The binder covers a surface of strands and adjoining loops on a FimD/PapC C-terminal domain-containing protein from Pseudomonas. The surface mixes nonpolar and polar side chains with glycines, which leave the backbone accessible.

Target sequence: MVKAGFSARKVQRLVITARNSDGEPLPFGAQVSDATGKPLGIVGQAGQFMLGTTHNIQILHVRWGEKPAEQCQLHLDADSQPEEQGYQIRESACL

The starting design is an 88-residue helical minibinder: DEEREFFKEMLYFFAQNPEDDPKATLKLIKRIIEMFPDLSYKELRELVKELLEFLIKRAKSRGRISPSDMVAINFLYAFLEYLDEEEQ

This is the structural model for those sequences.
């Protein structure tokens, strides 16, 4: 996938492997949104989700149920290393 | 545009490692579609077909298909089936 490049575009994608405080991957199908509730991603296998453009996004909200314990927040480091065309993979805690 | 490219990239990302449970797979398909409300079902079908054609053409060029790409192709056909049923 990283080299699939269905278009020769230069948009950098970010893939995050998210884990809870116990080190377990977040649940498959969990919804990822920004602070306003706008959907930004969906958690797939092994706690991984892909984001499109992350301009101005510092905090992600992840939710997989209605209970307070069925959600967490993940902080994006705005600096990020510059990446080549394709996508960048990071691991992050969701607390 | 960038939204159409993101859809294909995200779809391929998920298609290579779908959940084993068919109900979870259906839920994933619905959520992916919901992320792109500005894309009509016709446009989504076109994009899924483009990705399918790319994977199939690549497999023919290589004379083989990787296990992950076989899984992805199967998922993409399921995605098309869902779109056809919902457009009815």
């Amino acid at each position: 996938m990283v080299k699939a490049g269905f278009s020769a575009r230069k948009v950098q994608r970010l893939v995050i492997t998210a884990r809870n405080s116990d080190g377990e991957p977040l649940p498959f199908g969990a919804q990822v949104s920004d602070a306003t509730g706008k959907p930004l991603g969906i958690v797939g296998q092994a706690g991984q989700f892909m984001l499109g453009t992350t301009h101005n996004i510092q905090i992600l909200h992840v939710r997989w149920g209605e209970k307070p314990a069925e959600q967490c927040q993940l902080h994006l480091d705005a600096d990020s290393q510059p990446e080549e065309q394709g996508y960048q993979i990071r691991e992050s805690a969701c607390l | 545009d960038e939204e159409r490219e993101f859809f294909k990239e995200m779809l391929y990302f998920f298609a290579q490692n779908p959940e084993d449970d068919p109900k979870a797979t259906l839920k994933l398909i619905k959520r992916i579609i919901e992320m792109f409300p500005d894309l009509s079902y016709k446009e989504l079908r076109e994009l899924v077909k483009e990705l399918l054609e790319f994977l199939i053409k690549r497999a023919k060029s290589r004379g083989r298909i990787s296990p992950s790409d076989m899984v992805a192709i199967n998922f993409l056909y399921a995605f098309l089936e869902y779109l056809d049923e919902e457009e009815q």

All structures and binding changes here are computed predictions, not experimental observations. Each trial mutates the binder and compares it with the incumbent, the best design so far. The starting design is the first incumbent and has no reliable placement on the target.

## Trial 1: Helices 1 and 2

E5Y, M10V and F14Y alter helix 1, and R31M alters helix 2. The original residues have no assignable contacts. The predicted change in binding is a decrease. The variant also lacks a dependable placement, so the cause is unclear.

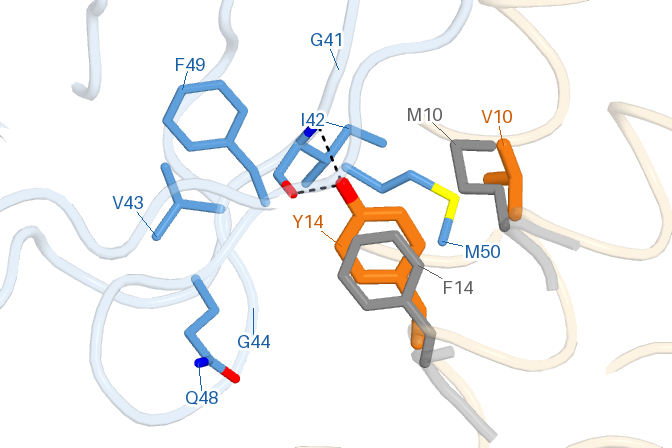
F14Y and M10V near target Gly41–Gly44 and Gln48–Met50, with old side chains gray, new ones orange and target residues blue. Each close-up shows one of several predicted models, with close polar atoms joined by dashes; the text counts only contacts that most of the models share.

## Trial 2: Helices and a loop

E5Q and F14Y in helix 1 accompany E19L in the following loop and M35Q in helix 2, all without known contacts. Benchmarked against the incumbent, the variant ranks lower for predicted binding. Its position on the target remains uncertain, and it is dropped.

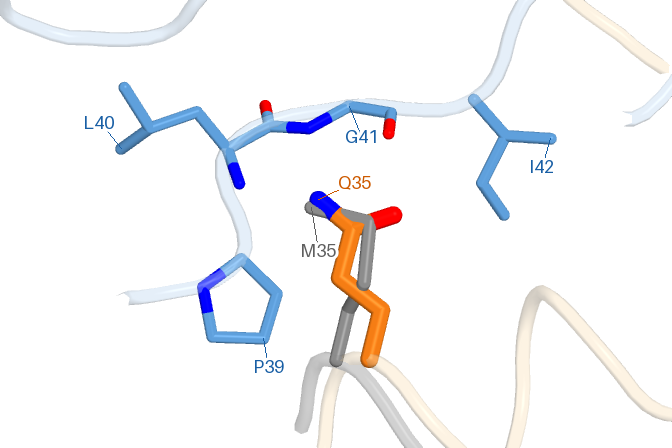
M35Q beside target Pro39, Leu40, Gly41 and Ile42.

## Trial 3: Two phenylalanines

F14Y adds a hydroxyl in helix 1, and F54M replaces a ring in helix 3. Neither phenylalanine has an established partner. The pair confers essentially no change in predicted binding. No clear interface emerges, and the incumbent stays.

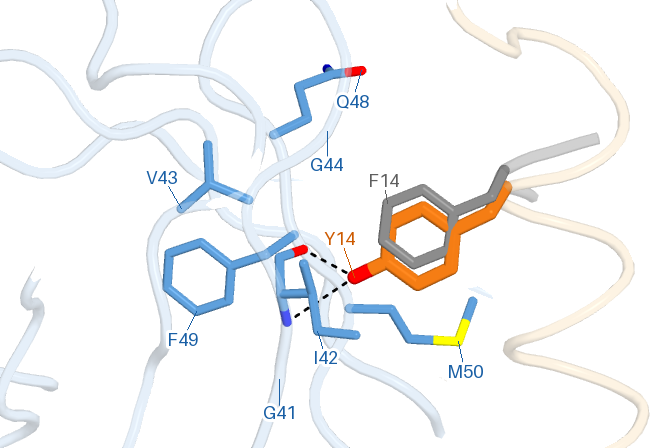
F14Y near target Gly41–Gly44 and Gln48–Met50.

## Trial 4: Two glutamates and a ring

E9F in helix 1 and E19I in the loop remove charges, alongside F54M; again the original contacts are unknown. Predicted engagement with the target fades. Added hydrophobicity does not settle the binder into place.

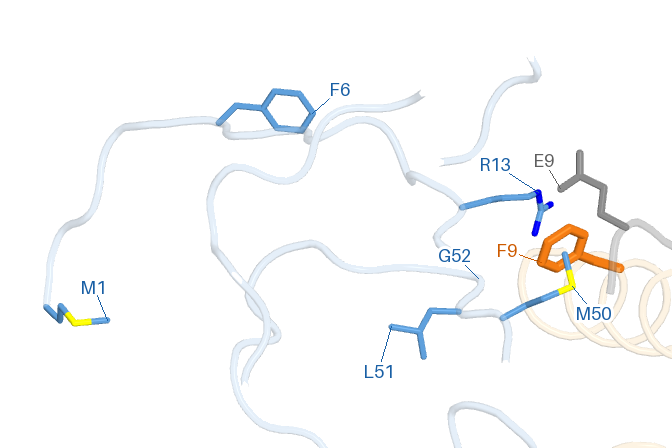
E9F near target Arg13, Met50, Leu51 and Gly52.

## Trial 5: Aliphatic side chains

A24L enlarges a side chain in helix 2, and L76V shortens one in helix 4, neither with known contacts. The predicted change in binding is a large increase, and the variant becomes the incumbent.

An interface is now defined, with binder helices 1 and 2 against the target. Yet binder Leu24 only grazes target Phe28, and binder Val76 has no consistent contact. The mutations may help the helices settle into a suitable arrangement, but their separate contributions are unknown.

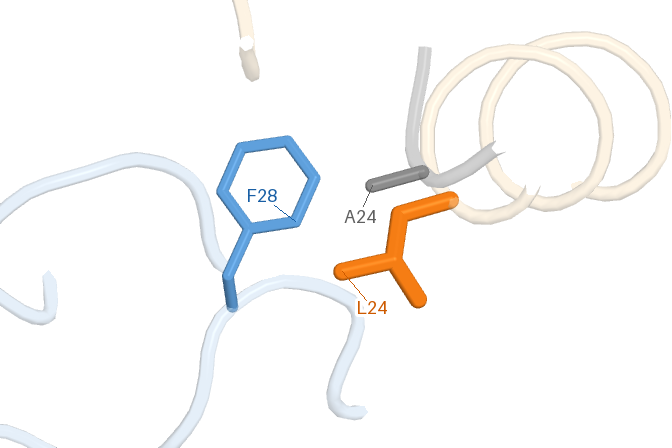
A24L beside target Phe28.

## Trial 6: Polar partners

E9Q neutralizes a glutamate that lies against target Arg13 and forms a salt bridge with it. N17K replaces a loop asparagine resting on target Gln45. The variant ranks about level with the incumbent for predicted binding and is not kept.

Binder Gln9 still lies against Arg13, now with a hydrogen bond, while binder Lys17 hydrogen-bonds to target Gln48. These bonds may offset the lost salt bridge and some packing lost by binder Phe13, Phe14 and Leu28.

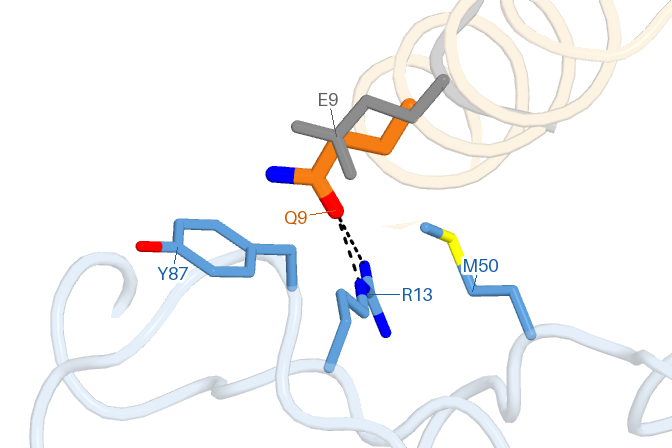
E9Q with target Arg13, Met50 and Tyr87.

## Trial 7: Ring size

F6L replaces a helix 1 ring nestled against target Arg13, Met50, Leu51 and Gly52, and F14W enlarges one lying on target Ile42 and Gly44. N17V changes the contact with target Gln45, and E34Q a helix 2 residue brushing target Gln31. Together they confer sharply diminished predicted binding.

The binder loses its defined placement. Resizing two packed rings plausibly spoils the fit, though no mutation is isolated.

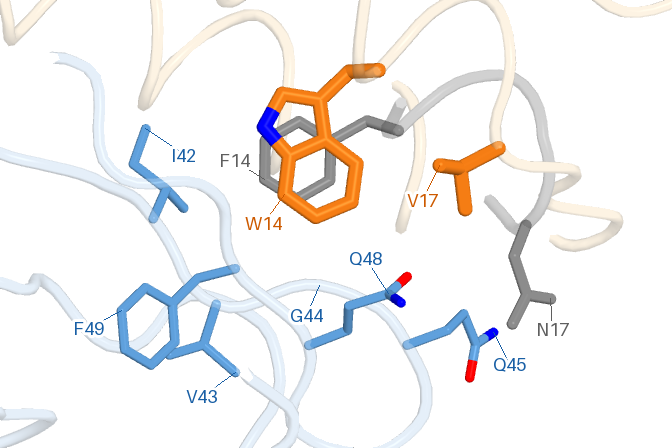
F14W and N17V near target Ile42–Gln45, Gln48 and Phe49.

## Trial 8: The start of helix 1

E2D and E5I change glutamates that skim target Arg13, the former also target Val11 and Thr53. F6W enlarges the ring beside target Met50, and E9R reverses the charge paired with Arg13. Predicted engagement falls steeply.

No reliable interface remains. Binder Arg9 could repel target Arg13, and tryptophan may be too bulky for the phenylalanine's site.

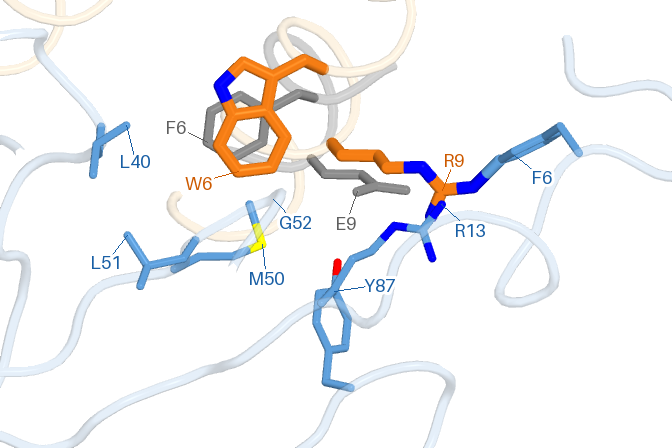
F6W and E9R near target Arg13, Leu40, Met50, Leu51 and Gly52.

## Trial 9: Helix 2 and the loops

M35I replaces a methionine spanning target Pro39, Leu40, Gly41 and Ile42, and N17G removes the side chain on target Gln45. A15V in helix 1 and I65F in a later loop change residues without regular target contact. Predicted binding increases, and all four mutations enter the incumbent.

Binder Ile35 covers the same stretch, Gly17 only skims Gln45, and Val15 and Phe65 remain uninvolved. Elsewhere, binder Phe14 gains target Phe28, Glu34 gains target Pro39, and Leu28 trades target Ile42 for Gly29. A subtle reseating of the binder may explain the gain.

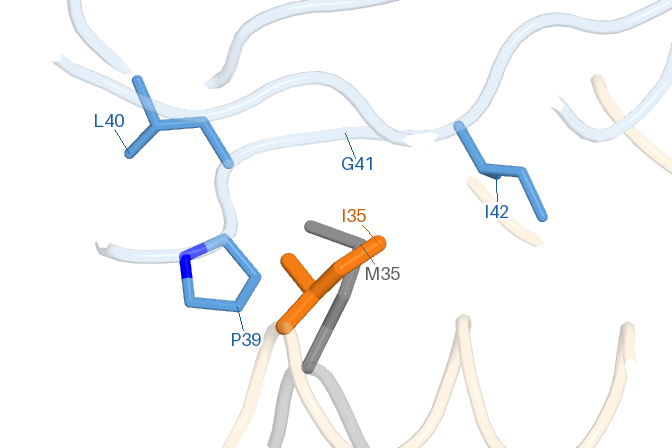
M35I against target Pro39, Leu40, Gly41 and Ile42.

## Trial 10: Exchanging charged and nonpolar residues

F6E puts an acid in place of the ring on target Arg13 and Met50–Gly52. In helix 2, L28I changes a residue on target Phe28 and Gly29, while R31I replaces an arginine that hydrogen-bonds to the target Gly29 backbone and rests on Gln31 and Ile42. The variant ranks far below the incumbent for predicted binding.

Binder Glu6 keeps Arg13 and Gly52, bonding to the latter's backbone, but loses Met50 and Leu51. Binder Ile31 retains packing but cannot make the arginine's hydrogen bond. Binder Ile28 gains target Ile42 as Ile35 loses it. The missing ring and arginine are the likeliest costs.

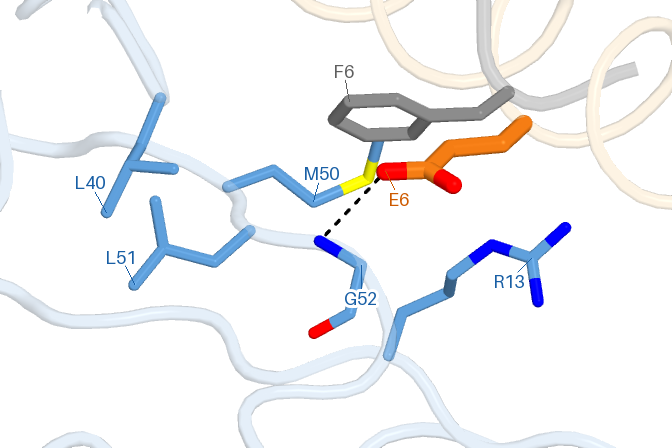
F6E with target Arg13, Leu40, Met50, Leu51 and Gly52.

## Trial 11: The face of helix 1

E2V, E5Y and E9V remove acids around target Arg13, including its salt bridge partner. M10Y replaces a methionine lying on target Met50. The set confers greatly diminished predicted binding.

The binder's placement becomes uncertain. Arg13 may be left without polar partners, and binder Tyr10 may crowd Met50.

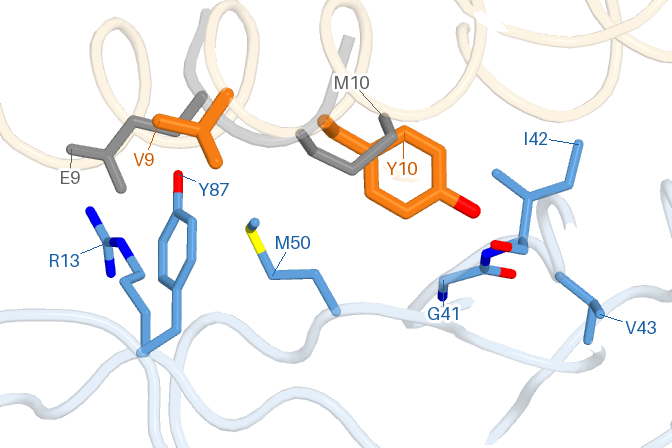
E9V and M10Y, overlaid on the incumbent's pose, near target Arg13, Gly41–Val43, Met50 and Tyr87.

## Trial 12: Hydroxyls and branches

F13Y modifies a helix 1 ring on target Val15, Gln48 and Met50, and P18R replaces a loop proline on target Gln45. L28I and I35T alter residues covering target Phe28–Gly29 and Pro39–Ile42, respectively. Predicted engagement remains about steady, so the incumbent stands.

Binder Tyr13 keeps its packing and adds a hydrogen bond to Gln48, and Ile28 keeps its partners. However, binder Thr35 reaches only Pro39 and Leu40, Arg18 merely brushes Gln45, and Glu34 leaves Pro39. Gains and losses may cancel.

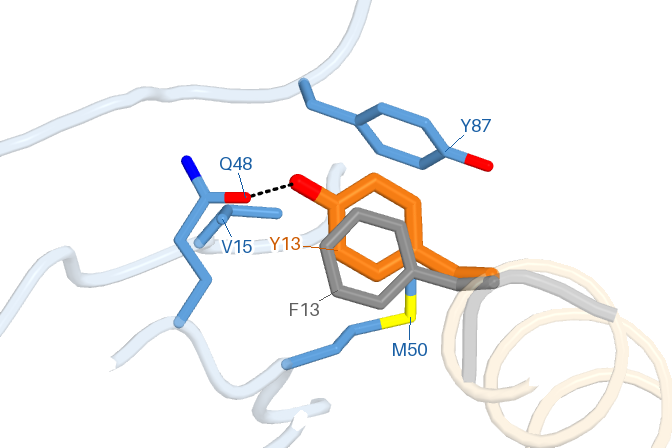
F13Y with target Val15, Gln48, Met50 and Tyr87.

## Trial 13: Revisiting positions 6, 9 and 34

F6L and E9Q change the ring beside target Met50 and the salt bridge to target Arg13. E34T replaces a glutamate that hydrogen-bonds to target Gln31 and touches Pro39. The predicted change in binding is a decrease.

Binder Leu6 loses target Met50 and Leu51, Gln9 retains only a hydrogen bond to Arg13, and Thr34 keeps only Pro39. Since E9Q was tolerated in trial 6, the lost ring packing is a plausible cause.

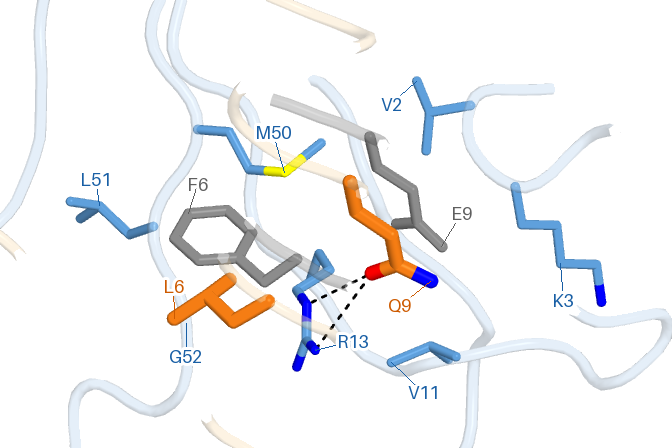
F6L and E9Q near target Val11, Arg13, Met50, Leu51 and Gly52.

## Trial 14: Two methionines

R31M replaces the arginine bonded to the target Gly29 backbone, and I32M its helix 2 neighbor on target Ile42. The variant ranks far lower than the incumbent for predicted binding.

Both methionines touch Ile42, and binder Met31 also touches target Gln31, but the backbone bond disappears. Binder Glu9, Glu19 and Glu34 lose packing too. As in trial 10, the arginine's bond may help position the binder, although I32M could contribute.

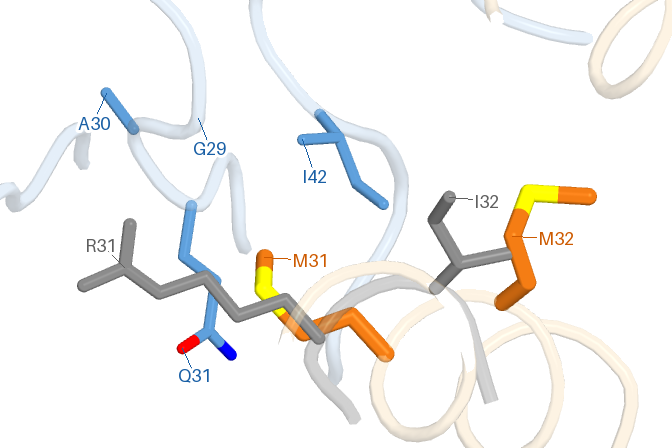
R31M and I32M with target Gly29, Ala30, Gln31 and Ile42.

## Trial 15: Side-chain length

E9D shortens the acid paired with target Arg13, and R58N changes a helix 3 residue with no persistent target contact. The pair confers little change in predicted binding and is not retained.

Binder Asp9 preserves the salt bridge and packing and also touches target Met50, while Asn58 stays uninvolved. Either acid appears able to reach Arg13.

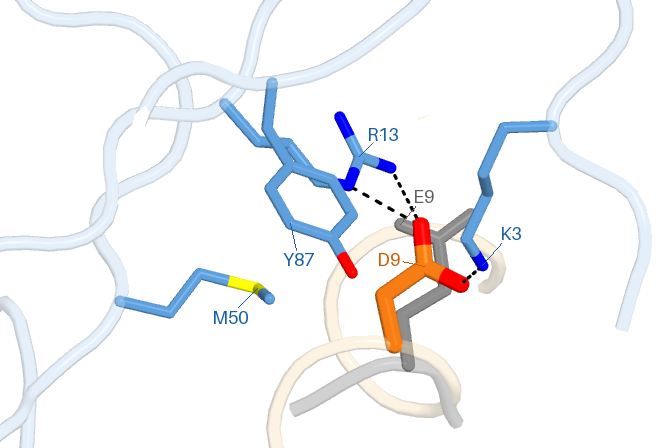
E9D with target Lys3, Arg13, Met50 and Tyr87.

## Trial 16: Surface charge

E19T replaces a loop glutamate on target Phe28, and K27R changes a helix 2 residue without stable contact. E34K reverses the charge beside target Gln31 and Pro39. Predicted engagement intensifies, and all three mutations are kept.

Binder Thr19 stays on Phe28, which gains binder Pro18 and loses Leu28. Binder Lys34 keeps Pro39 without the Gln31 hydrogen bond, and Arg27 makes no regular contact. Better loop packing or reduced negative charge might help, but the contacts do not settle the cause.

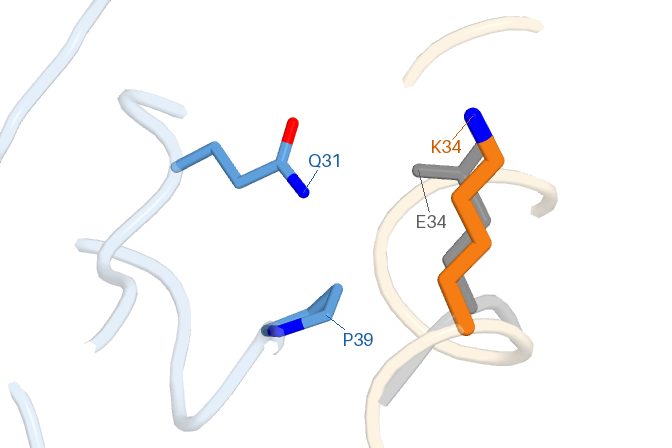
E34K with target Gln31 and Pro39.

## What the target favors

The best design carries the mutations of trials 5, 9 and 16: DEEREFFKEMLYFFVQGPTDDPKLTLRLIKRIIKIFPDLSYKELRELVKELLEFLIKRAKSRGRFSPSDMVAINFVYAFLEYLDEEEQ

Its predicted binding far exceeds that of the starting design, and its interface is modelled with confidence.

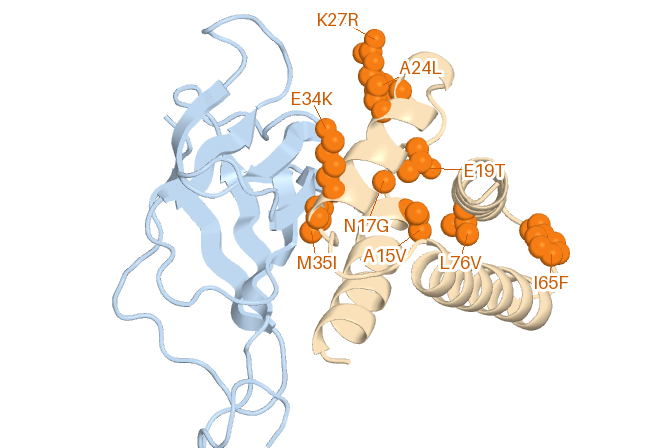
The final complex, with the target pale blue, the binder pale orange and side chains that differ from the start as orange spheres.

In binder helix 1, the predictions favor phenylalanine at position 6, against target Arg13 and Met50–Gly52; every variant replacing it fares worse, though always with other mutations. Position 9 suits an acid, or possibly glutamine, facing target Arg13. Position 13 accepts phenylalanine or tyrosine over target Val15, Gln48 and Met50, while binder Phe14 covers target Phe28 and Ile42–Gly44.

Binder Pro18 and Thr19 also rest on target Phe28. In helix 2, the predictions favor Arg31 bonding to the target Gly29 backbone, with aliphatic residues at 28, 32 and 35 covering target Gly29 and Pro39–Ile42. Leu24 and Val76 are worth keeping together despite their scant contact. The changes to avoid are replacing binder Phe6, putting a positive or nonpolar side chain at position 9, and exchanging binder Arg31 for a residue that can only pack.